The target is the meromycolate extension acyl carrier protein from Alphaproteobacteria.

Target sequence: MTREAIFNDLNEIFADVLDLGDLSLTEATIADDVEEWDSLSHIRLVVSIEQHYGFKFTTAEIEALKSVGDLVDCIQKKTG

Starting nanobody, numbered sequentially along the chain: EVQLVESGGGLVQAGGSLRLSCVASGIDIEESILAWYRQPPGNERDWVATIYRGLEFYADSVKGRFTVSRDNAKNTLYLQMNSLEPEDTATYYCWDWYGEIWGQGTLVTVSS

Backbone model:
Amino acid sequence: MTREAIFNDLNEIFADVLDLGDLSLTEATIADDVEEWDSLSHIRLVVSIEQHYGFKFTTAEIEALKSVGDLVDCIQKKTG
Amino acid sequence: EVQLVESGGGLVQAGGSLRLSCVASGIDIEESILAWYRQPPGNERDWVATIYRGLEFYADSVKGRFTVSRDNAKNTLYLQMNSLEPEDTATYYCWDWYGEIWGQGTLVTVSS
């Protein structure tokens, strides 16, 4: 999948899970940039992504995620 | 069919400890995402703790006092509750994120 397509998917998933109407994610976005992105919503986001793409993250992959760019990299790798 | 059965609730004095158990059947808890929620009397269910891929996550209100763990051989999720406060009084539920199944709950009452 292209990075643009993944970002479009993630904008939708994040907006839905975080109950936000207007969210534009960037490569550099981190959890500290989004107040609604806390421990519970992080789990909800990861579960929603797994269900959307049909894969499961490993523990190592979860621990390595620091930014949305890292998340997109991981999704590209697992879907490619 | 997936079933979750909680146990270990009871009456305890403030400052005390309890360990709750959630026995799962019909799923392998290692392959699922199980969580603890609680519902104080007359209130909504609140998230408490989750194990996800071997990582532990906690609500701020219980961090440092509660420990979530699992025993894969017994297919059981645990919640060790220490330094209990009256505000911890609630029915505690086990939740399966993938199956979207609740257990029946176990009541914890913390007296002052």

Every structure and outcome here comes from computation, and none from an assay.

The first variant carries Tyr52His and Gly54Leu, both in CDR2. Tyr52 lies against the target's Val46, Glu50 and Ile62 and hydrogen-bonds to Glu50, while Gly54 has no lasting contact. The variant is predicted to bind far worse than the starting design. No reliable pose emerges, but histidine may be too short to serve both the carboxylate and the nonpolar side chains.

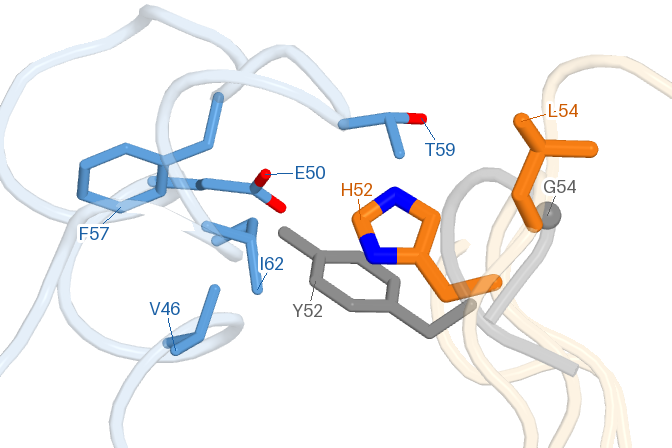
Tyr52His and Gly54Leu, laid onto the earlier pose near the target's Val46, Glu50 and Ile62, with old side chains gray, new ones orange and target residues blue. Only one of the repeated predictions is pictured each time, with dashes for its possible hydrogen bonds; the discussion ignores those that don't recur across predictions.

The starting design, still the incumbent, next receives Tyr52Asn and Leu55Ile. Alongside Tyr52, Leu55 rests on the target's Thr59, Ile62 and Glu63. In the model, the pair renders the binder less sticky. The pose is uncertain; asparagine gives up the aromatic surface, and isoleucine branches nearer the backbone, so either could spoil the fit.

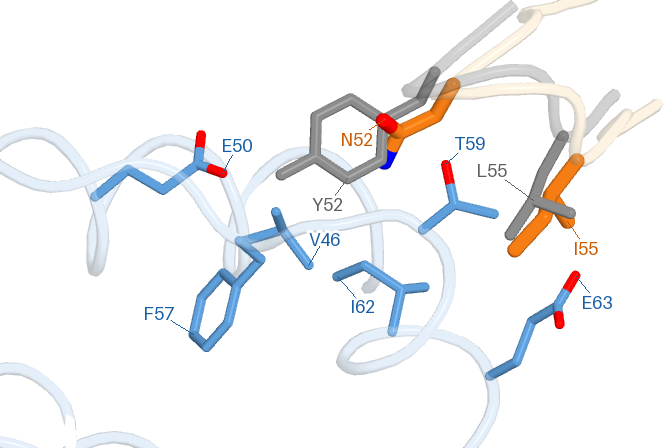
Tyr52Asn and Leu55Ile near the target's Val46, Glu50, Thr59 and Ile62.

Thr50Ser, Leu55Thr and Phe57His all fall in CDR2, where Thr50 and Phe57 touch the target's Ile43 and Leu55 covers its Ile62. Carrying these, the binder is expected to be far weaker than the incumbent. No dependable pose is found. Each replacement removes nonpolar surface, a plausible cost against isoleucines.

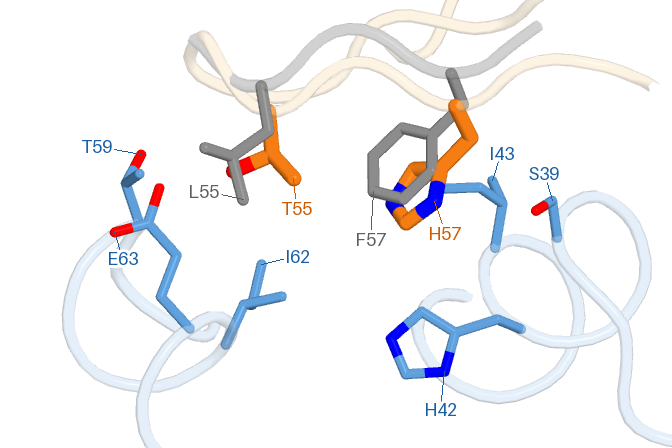
Phe57His and Leu55Thr near the target's Ile43, Thr59 and Ile62.

Tyr52His returns with Tyr58Met, pairing the partner of the target's Glu50 with a residue that only grazes its Ser39. This variant is predicted to bind worse. Its placement is unresolved, but Tyr58 has little contact to lose, so suspicion falls on the histidine.

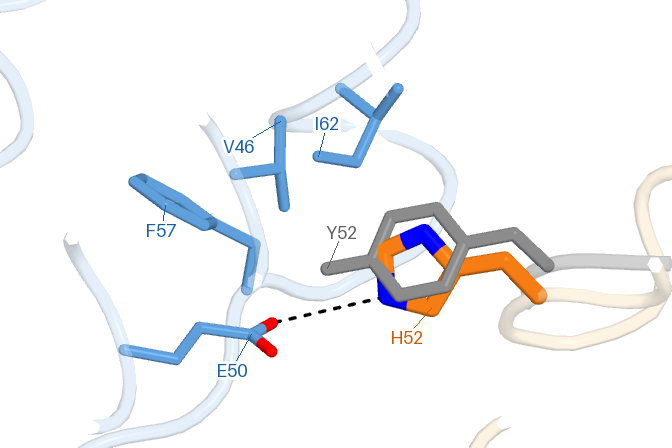
Tyr52His near the target's Val46, Glu50 and Ile62.

Gly54Tyr is combined with Trp97Met and Tyr98Trp in CDR3. Gly54 is free of steady contact, Trp97 leans on the target's Leu40, Ile43 and Arg44, and Tyr98 meets its Val47 and Lys56 while hydrogen-bonding to Glu50. These replacements make the modelled binder much less sticky. With both loops reshaped and no trustworthy pose, the cause cannot be assigned.

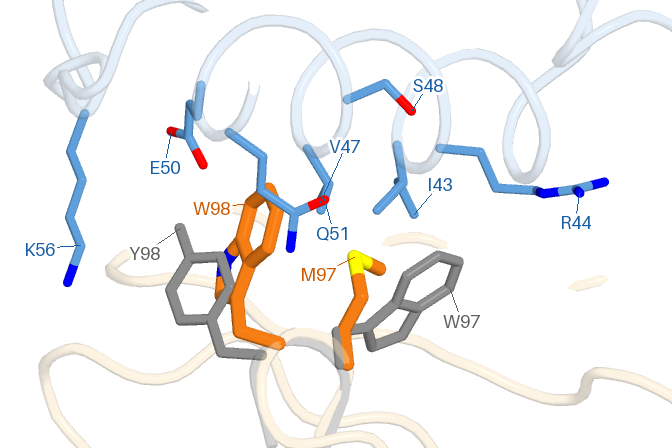
Trp97Met and Tyr98Trp, laid onto the earlier pose near the target's Ile43, Arg44, Val47 and Glu50.

Phe57Ile and Tyr98Phe alter a ring that touches the target's Ile43 and a hydroxyl that bonds to its Glu50. With them, the binder is expected to be weaker than the incumbent. The pose is again uncertain. Phenylalanine cannot make the hydrogen bond, which may matter in this arrangement, though the branched isoleucine could equally be responsible.

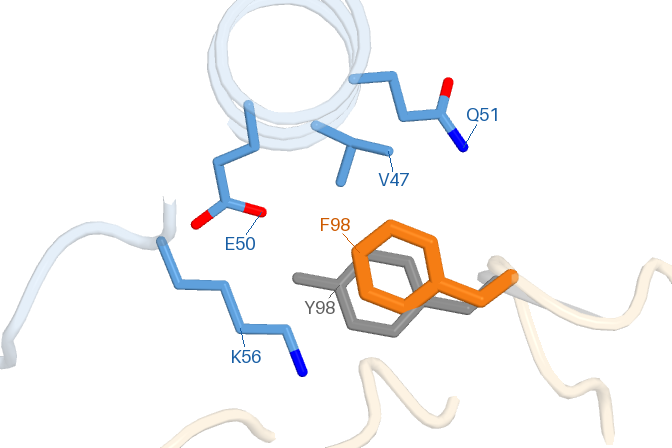
Tyr98Phe, laid onto the earlier pose near the target's Val47, Glu50 and Lys56.

Arg53Asp comes with Tyr98Lys, another replacement of the tyrosine bonded to the target's Glu50. Arg53, in CDR2, forms a salt bridge with that glutamate, hydrogen-bonds to the backbone of the target's Phe57, and lies against its Thr59 and similarly charged Lys56. The variant is predicted to bind far worse. There is no firm pose to inspect, but aspartate would probably repel the glutamate that arginine attracts.

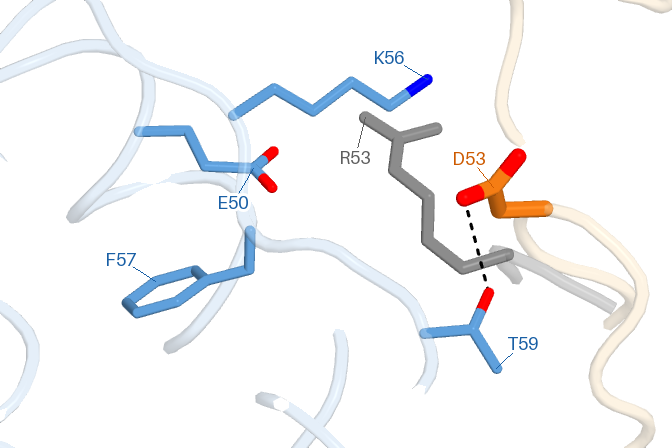
Arg53Asp near the target's Glu50, Lys56, Phe57 and Thr59.

The next variant combines Ile33Phe in CDR1 with Gly54Val and Phe57Ala. Ile33 only brushes the target's Val47 and Glu50, Gly54 touches nothing steadily, and the binder's Phe57 rests on the target's Ile43. In the model, the set renders the binder stickier, and it becomes the incumbent.

The pose shifts. Phe33 spreads over the target's Ile43, Arg44 and Val47, Val54 reaches its Thr59, and Ala57 sits against its Ser39 and Leu40. Tyr52 trades the target's Val46 and Ile62 for Ile43 and Val47, Arg53 picks up Ile62, and the framework's Trp47 leaves Ser39. Removing one ring and adding another may let the binder settle better on the helix, but no replacement can be credited alone.

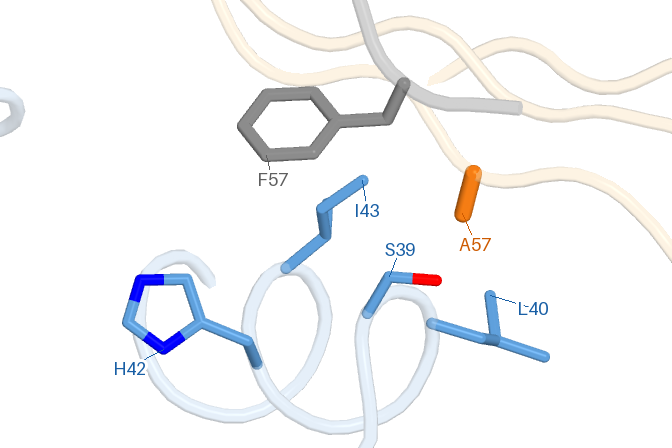
Phe57Ala near the target's Ser39, Leu40 and Ile43.

This incumbent receives Glu31Asp and Tyr52Arg. Glu31, in CDR1, hardly reaches the target's Lys56, while Tyr52 covers its Ile43 and Val47 and still hydrogen-bonds to Glu50. Carrying the pair, the binder is expected to be far weaker. Asp31 stays marginal, and Arg52 keeps the nonpolar contacts and forms a salt bridge with Glu50, though Arg53 loses the target's Ile62. A flexible, charged chain may be a poor substitute for a flat ring here, even with a charge partner.

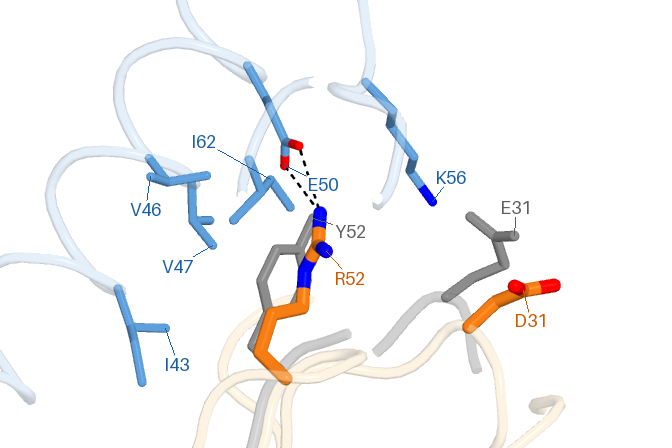
Tyr52Arg and Glu31Asp near the target's Ile43, Val47, Glu50 and Lys56.

Ile29Val and Trp97Glu change a CDR1 residue with no steady contact and a tryptophan that now merely skims the target's Arg44. The variant is predicted to bind better, and both replacements are carried forward. Val29 remains out of contact, whereas Glu97 forms a salt bridge with Arg44. Exchanging an underused ring for a complementary charge is the likelier source of the gain.

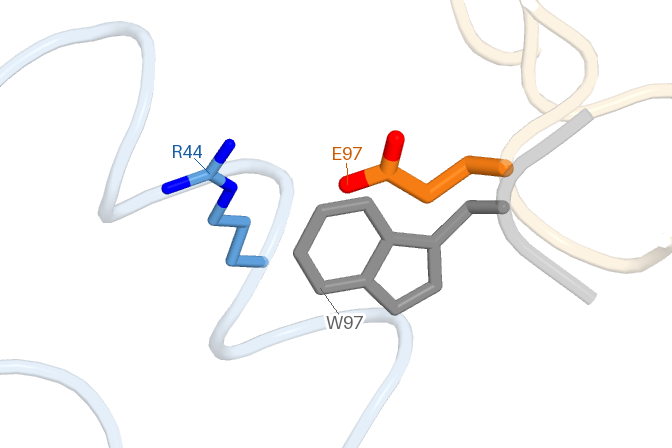
Trp97Glu beside the target's Arg44.

Phe33Val and Ala57Val replace the ring lying on the target's Ile43 and Val47 and the methyl group beside its Ser39 and Leu40. They leave the modelled binder much less sticky. Val33 keeps Ile43 but loses Val47, and Val57 adds a contact with Ile43. The shorter reach at position 33 may be costly, and the extra bulk at 57 may hold the surfaces apart.

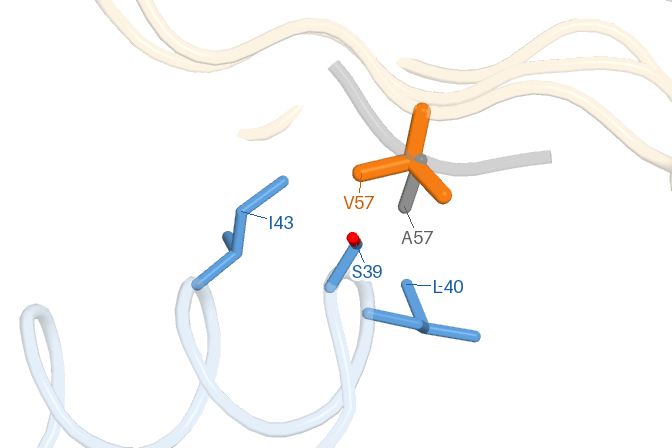
Ala57Val near the target's Ser39, Leu40 and Ile43.

Phe33Tyr and Tyr98Val act on residues that share the target's Val47, with Phe33 also on Ile43 and Tyr98 no longer bonded to Glu50. With these, predicted binding is about the same, and the incumbent stays. Tyr33 preserves the ring's contacts, while Val98 has no steady partner. Unless the effects cancel, position 33 tolerates a hydroxyl and Tyr98 contributes little in this pose.

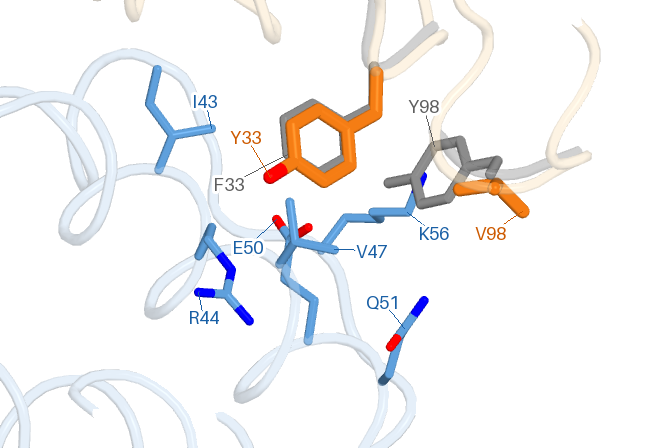
Phe33Tyr and Tyr98Val near the target's Ile43, Arg44 and Val47.

Phe33Leu, Thr50Ala and Tyr52Phe surround the target's Ile43. Phe33 and Tyr52 also touch its Val47, Thr50 touches its Leu40, and Tyr52 bonds to its Glu50. The variant is predicted to bind worse. Leu33 keeps its partners, but Ala50 scarcely reaches the target, and Phe52 gains Val46 while losing Glu50. Arg53 leaves the target's Ile62 and approaches its positive Lys56, which also forms a salt bridge with the binder's Glu31. That bridge apparently cannot offset the thinner packing and missing hydrogen bond.

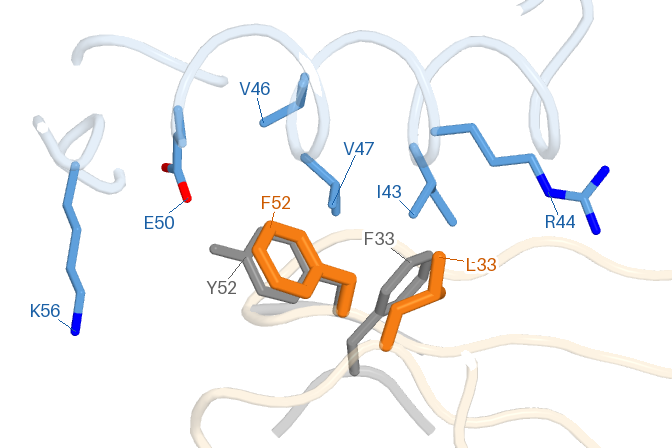
Tyr52Phe and Phe33Leu near the target's Ile43, Val46, Val47 and Glu50.

Tyr52Trp and Leu55Tyr enlarge the tyrosine bonded to the target's Glu50 and the leucine now nestled among its His42, Ile43 and Ile62. In the model, they render the binder far less sticky. Trp52 extends to the target's Val46 and Ile62 but loses the hydrogen bond, and Tyr55 gives up His42 while bonding to Glu63. Val54 and Arg53 lose contacts with the target's Thr59 and Ile62, respectively, and Arg53 nears its Lys56. The larger rings seem to displace their neighbors in the loop.

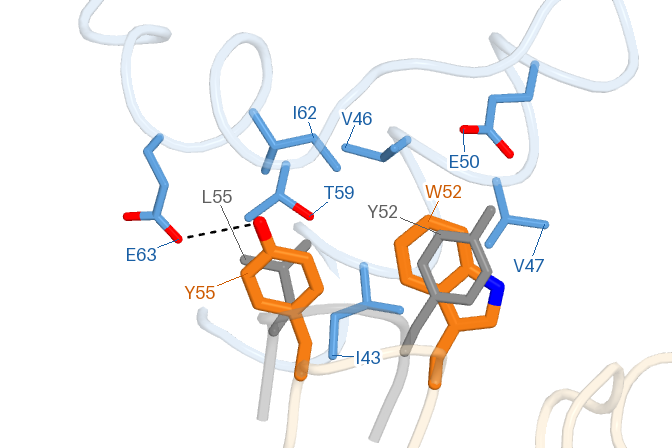
Tyr52Trp and Leu55Tyr near the target's Ile43, Glu50, Ile62 and Glu63.

Arg53Tyr and Leu55Phe replace the same leucine and the arginine that engages the target's Glu50, Ile62 and Phe57 backbone. Carrying them, the binder is expected to be far weaker than the incumbent. Tyr53 only grazes the target's Lys56 and Phe55 loses its His42, although Tyr98 gains its Gln51. Losing both the salt bridge and the backbone hydrogen bond is probably the main cost.

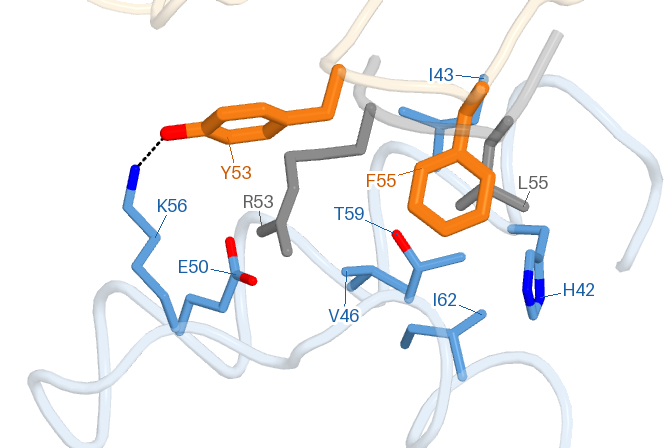
Leu55Phe and Arg53Tyr near the target's His42, Glu50, Lys56 and Ile62.

Leu55Val and Ala57Leu shorten the side chain on the target's His42, Ile43 and Ile62 and lengthen the one on its Ser39 and Leu40. The variant is predicted to bind far worse. No reliable pose is obtained, but the result agrees with earlier hints that position 55 needs leucine's shape and position 57 has little room.

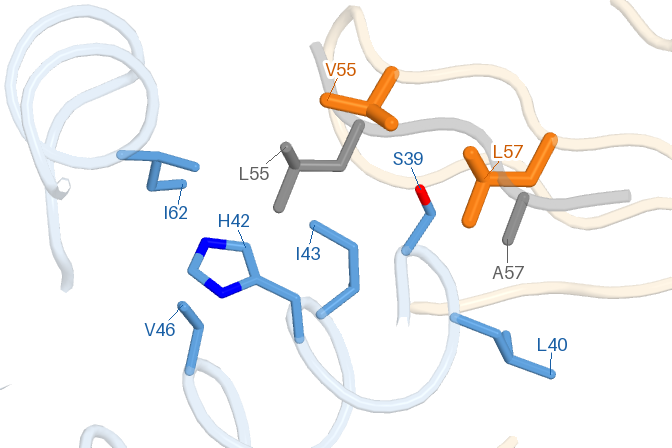
Ala57Leu and Leu55Val near the target's Ser39, Leu40, Ile43 and Ile62.

Thr50Ile and Tyr52Leu remove the hydroxyls from Thr50, on the target's Leu40 and Ile43, and Tyr52, on its Ile43, Val47 and Glu50. The pair makes the modelled binder less sticky. Ile50 retains only Leu40, Leu52 loses Glu50, and Tyr98 slips off the target's Val47. Purely nonpolar side chains seem insufficient where a carboxylate borders the hydrophobic patch.

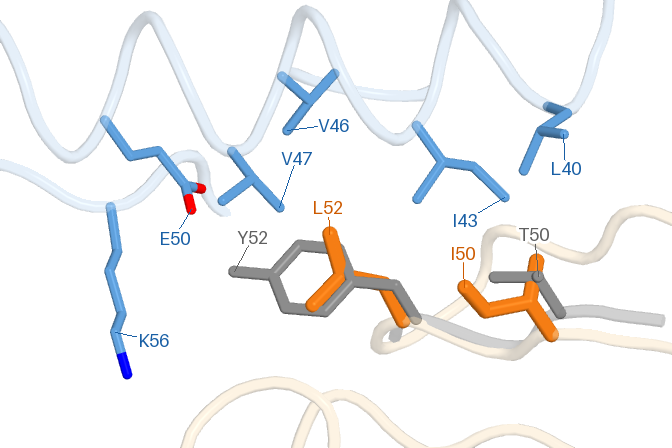
Tyr52Leu and Thr50Ile near the target's Leu40, Ile43, Val47 and Glu50.

Ser32Ala and Tyr98Leu change a CDR1 residue without steady contact and the tyrosine resting on the target's Val47. Carrying both, the binder is expected to be stronger, and it becomes the incumbent. Ala32 stays out of contact and Leu98 keeps Val47, so the contacts do not explain the gain. Leucine may suit a purely nonpolar role while reaching farther than valine, or alanine may influence the loop's shape.

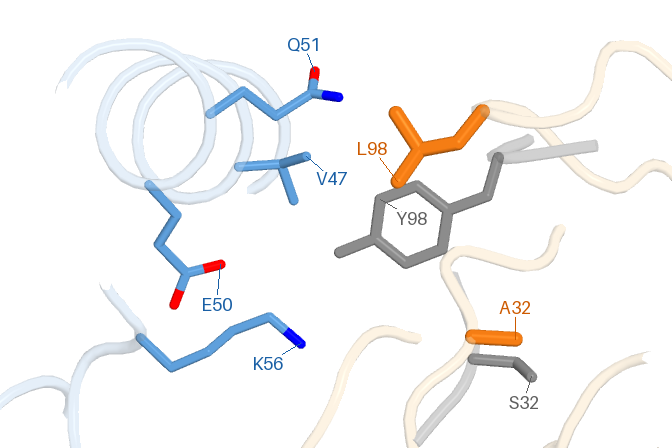
Tyr98Leu and Ser32Ala, with the target's Val47, Glu50, Gln51 and Lys56.

This variant is the best overall, with a confidently modelled interface and far better predicted binding than the start. It carries Ile29Val, Ser32Ala, Ile33Phe, Gly54Val, Phe57Ala, Trp97Glu and Tyr98Leu.

Final sequence: EVQLVESGGGLVQAGGSLRLSCVASGIDVEEAFLAWYRQPPGNERDWVATIYRVLEAYADSVKGRFTVSRDNAKNTLYLQMNSLEPEDTATYYCWDELGEIWGQGTLVTVSS

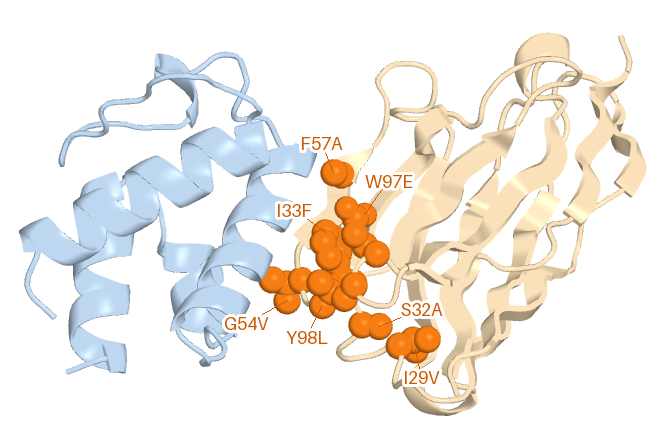
The final complex, with the target pale blue, the binder pale orange and the side chains that differ from the start as orange spheres.

The predictions favor a binder that covers the target's nonpolar helical face, formed by Leu40, Ile43, Val46, Val47 and the nearby Ile62, and pairs with the charges at its edges. On the binder, that means an aromatic ring at 33 over Ile43 and Val47, leucine at 55 reaching toward Ile62, and Thr50 and Trp47 against Leu40. The target's Glu50 is best met by the hydroxyl of Tyr52 together with the charge of Arg53, and its Arg44 by glutamate at 97. Modest nonpolar side chains complete the fit: valine at 54, alanine at 57 and leucine at 98.

The predictions disfavor replacing Tyr52, Arg53, Leu55 or Thr50, adding bulk to Ala57, or shrinking the ring at 33. Because replacements always come in groups, these preferences are inferred, most firmly at positions 52 and 55, where many alternatives appear and every variant carrying one fares worse. A new salt bridge or a larger ring is favored only if the existing fit around Ile43 and Glu50 survives it.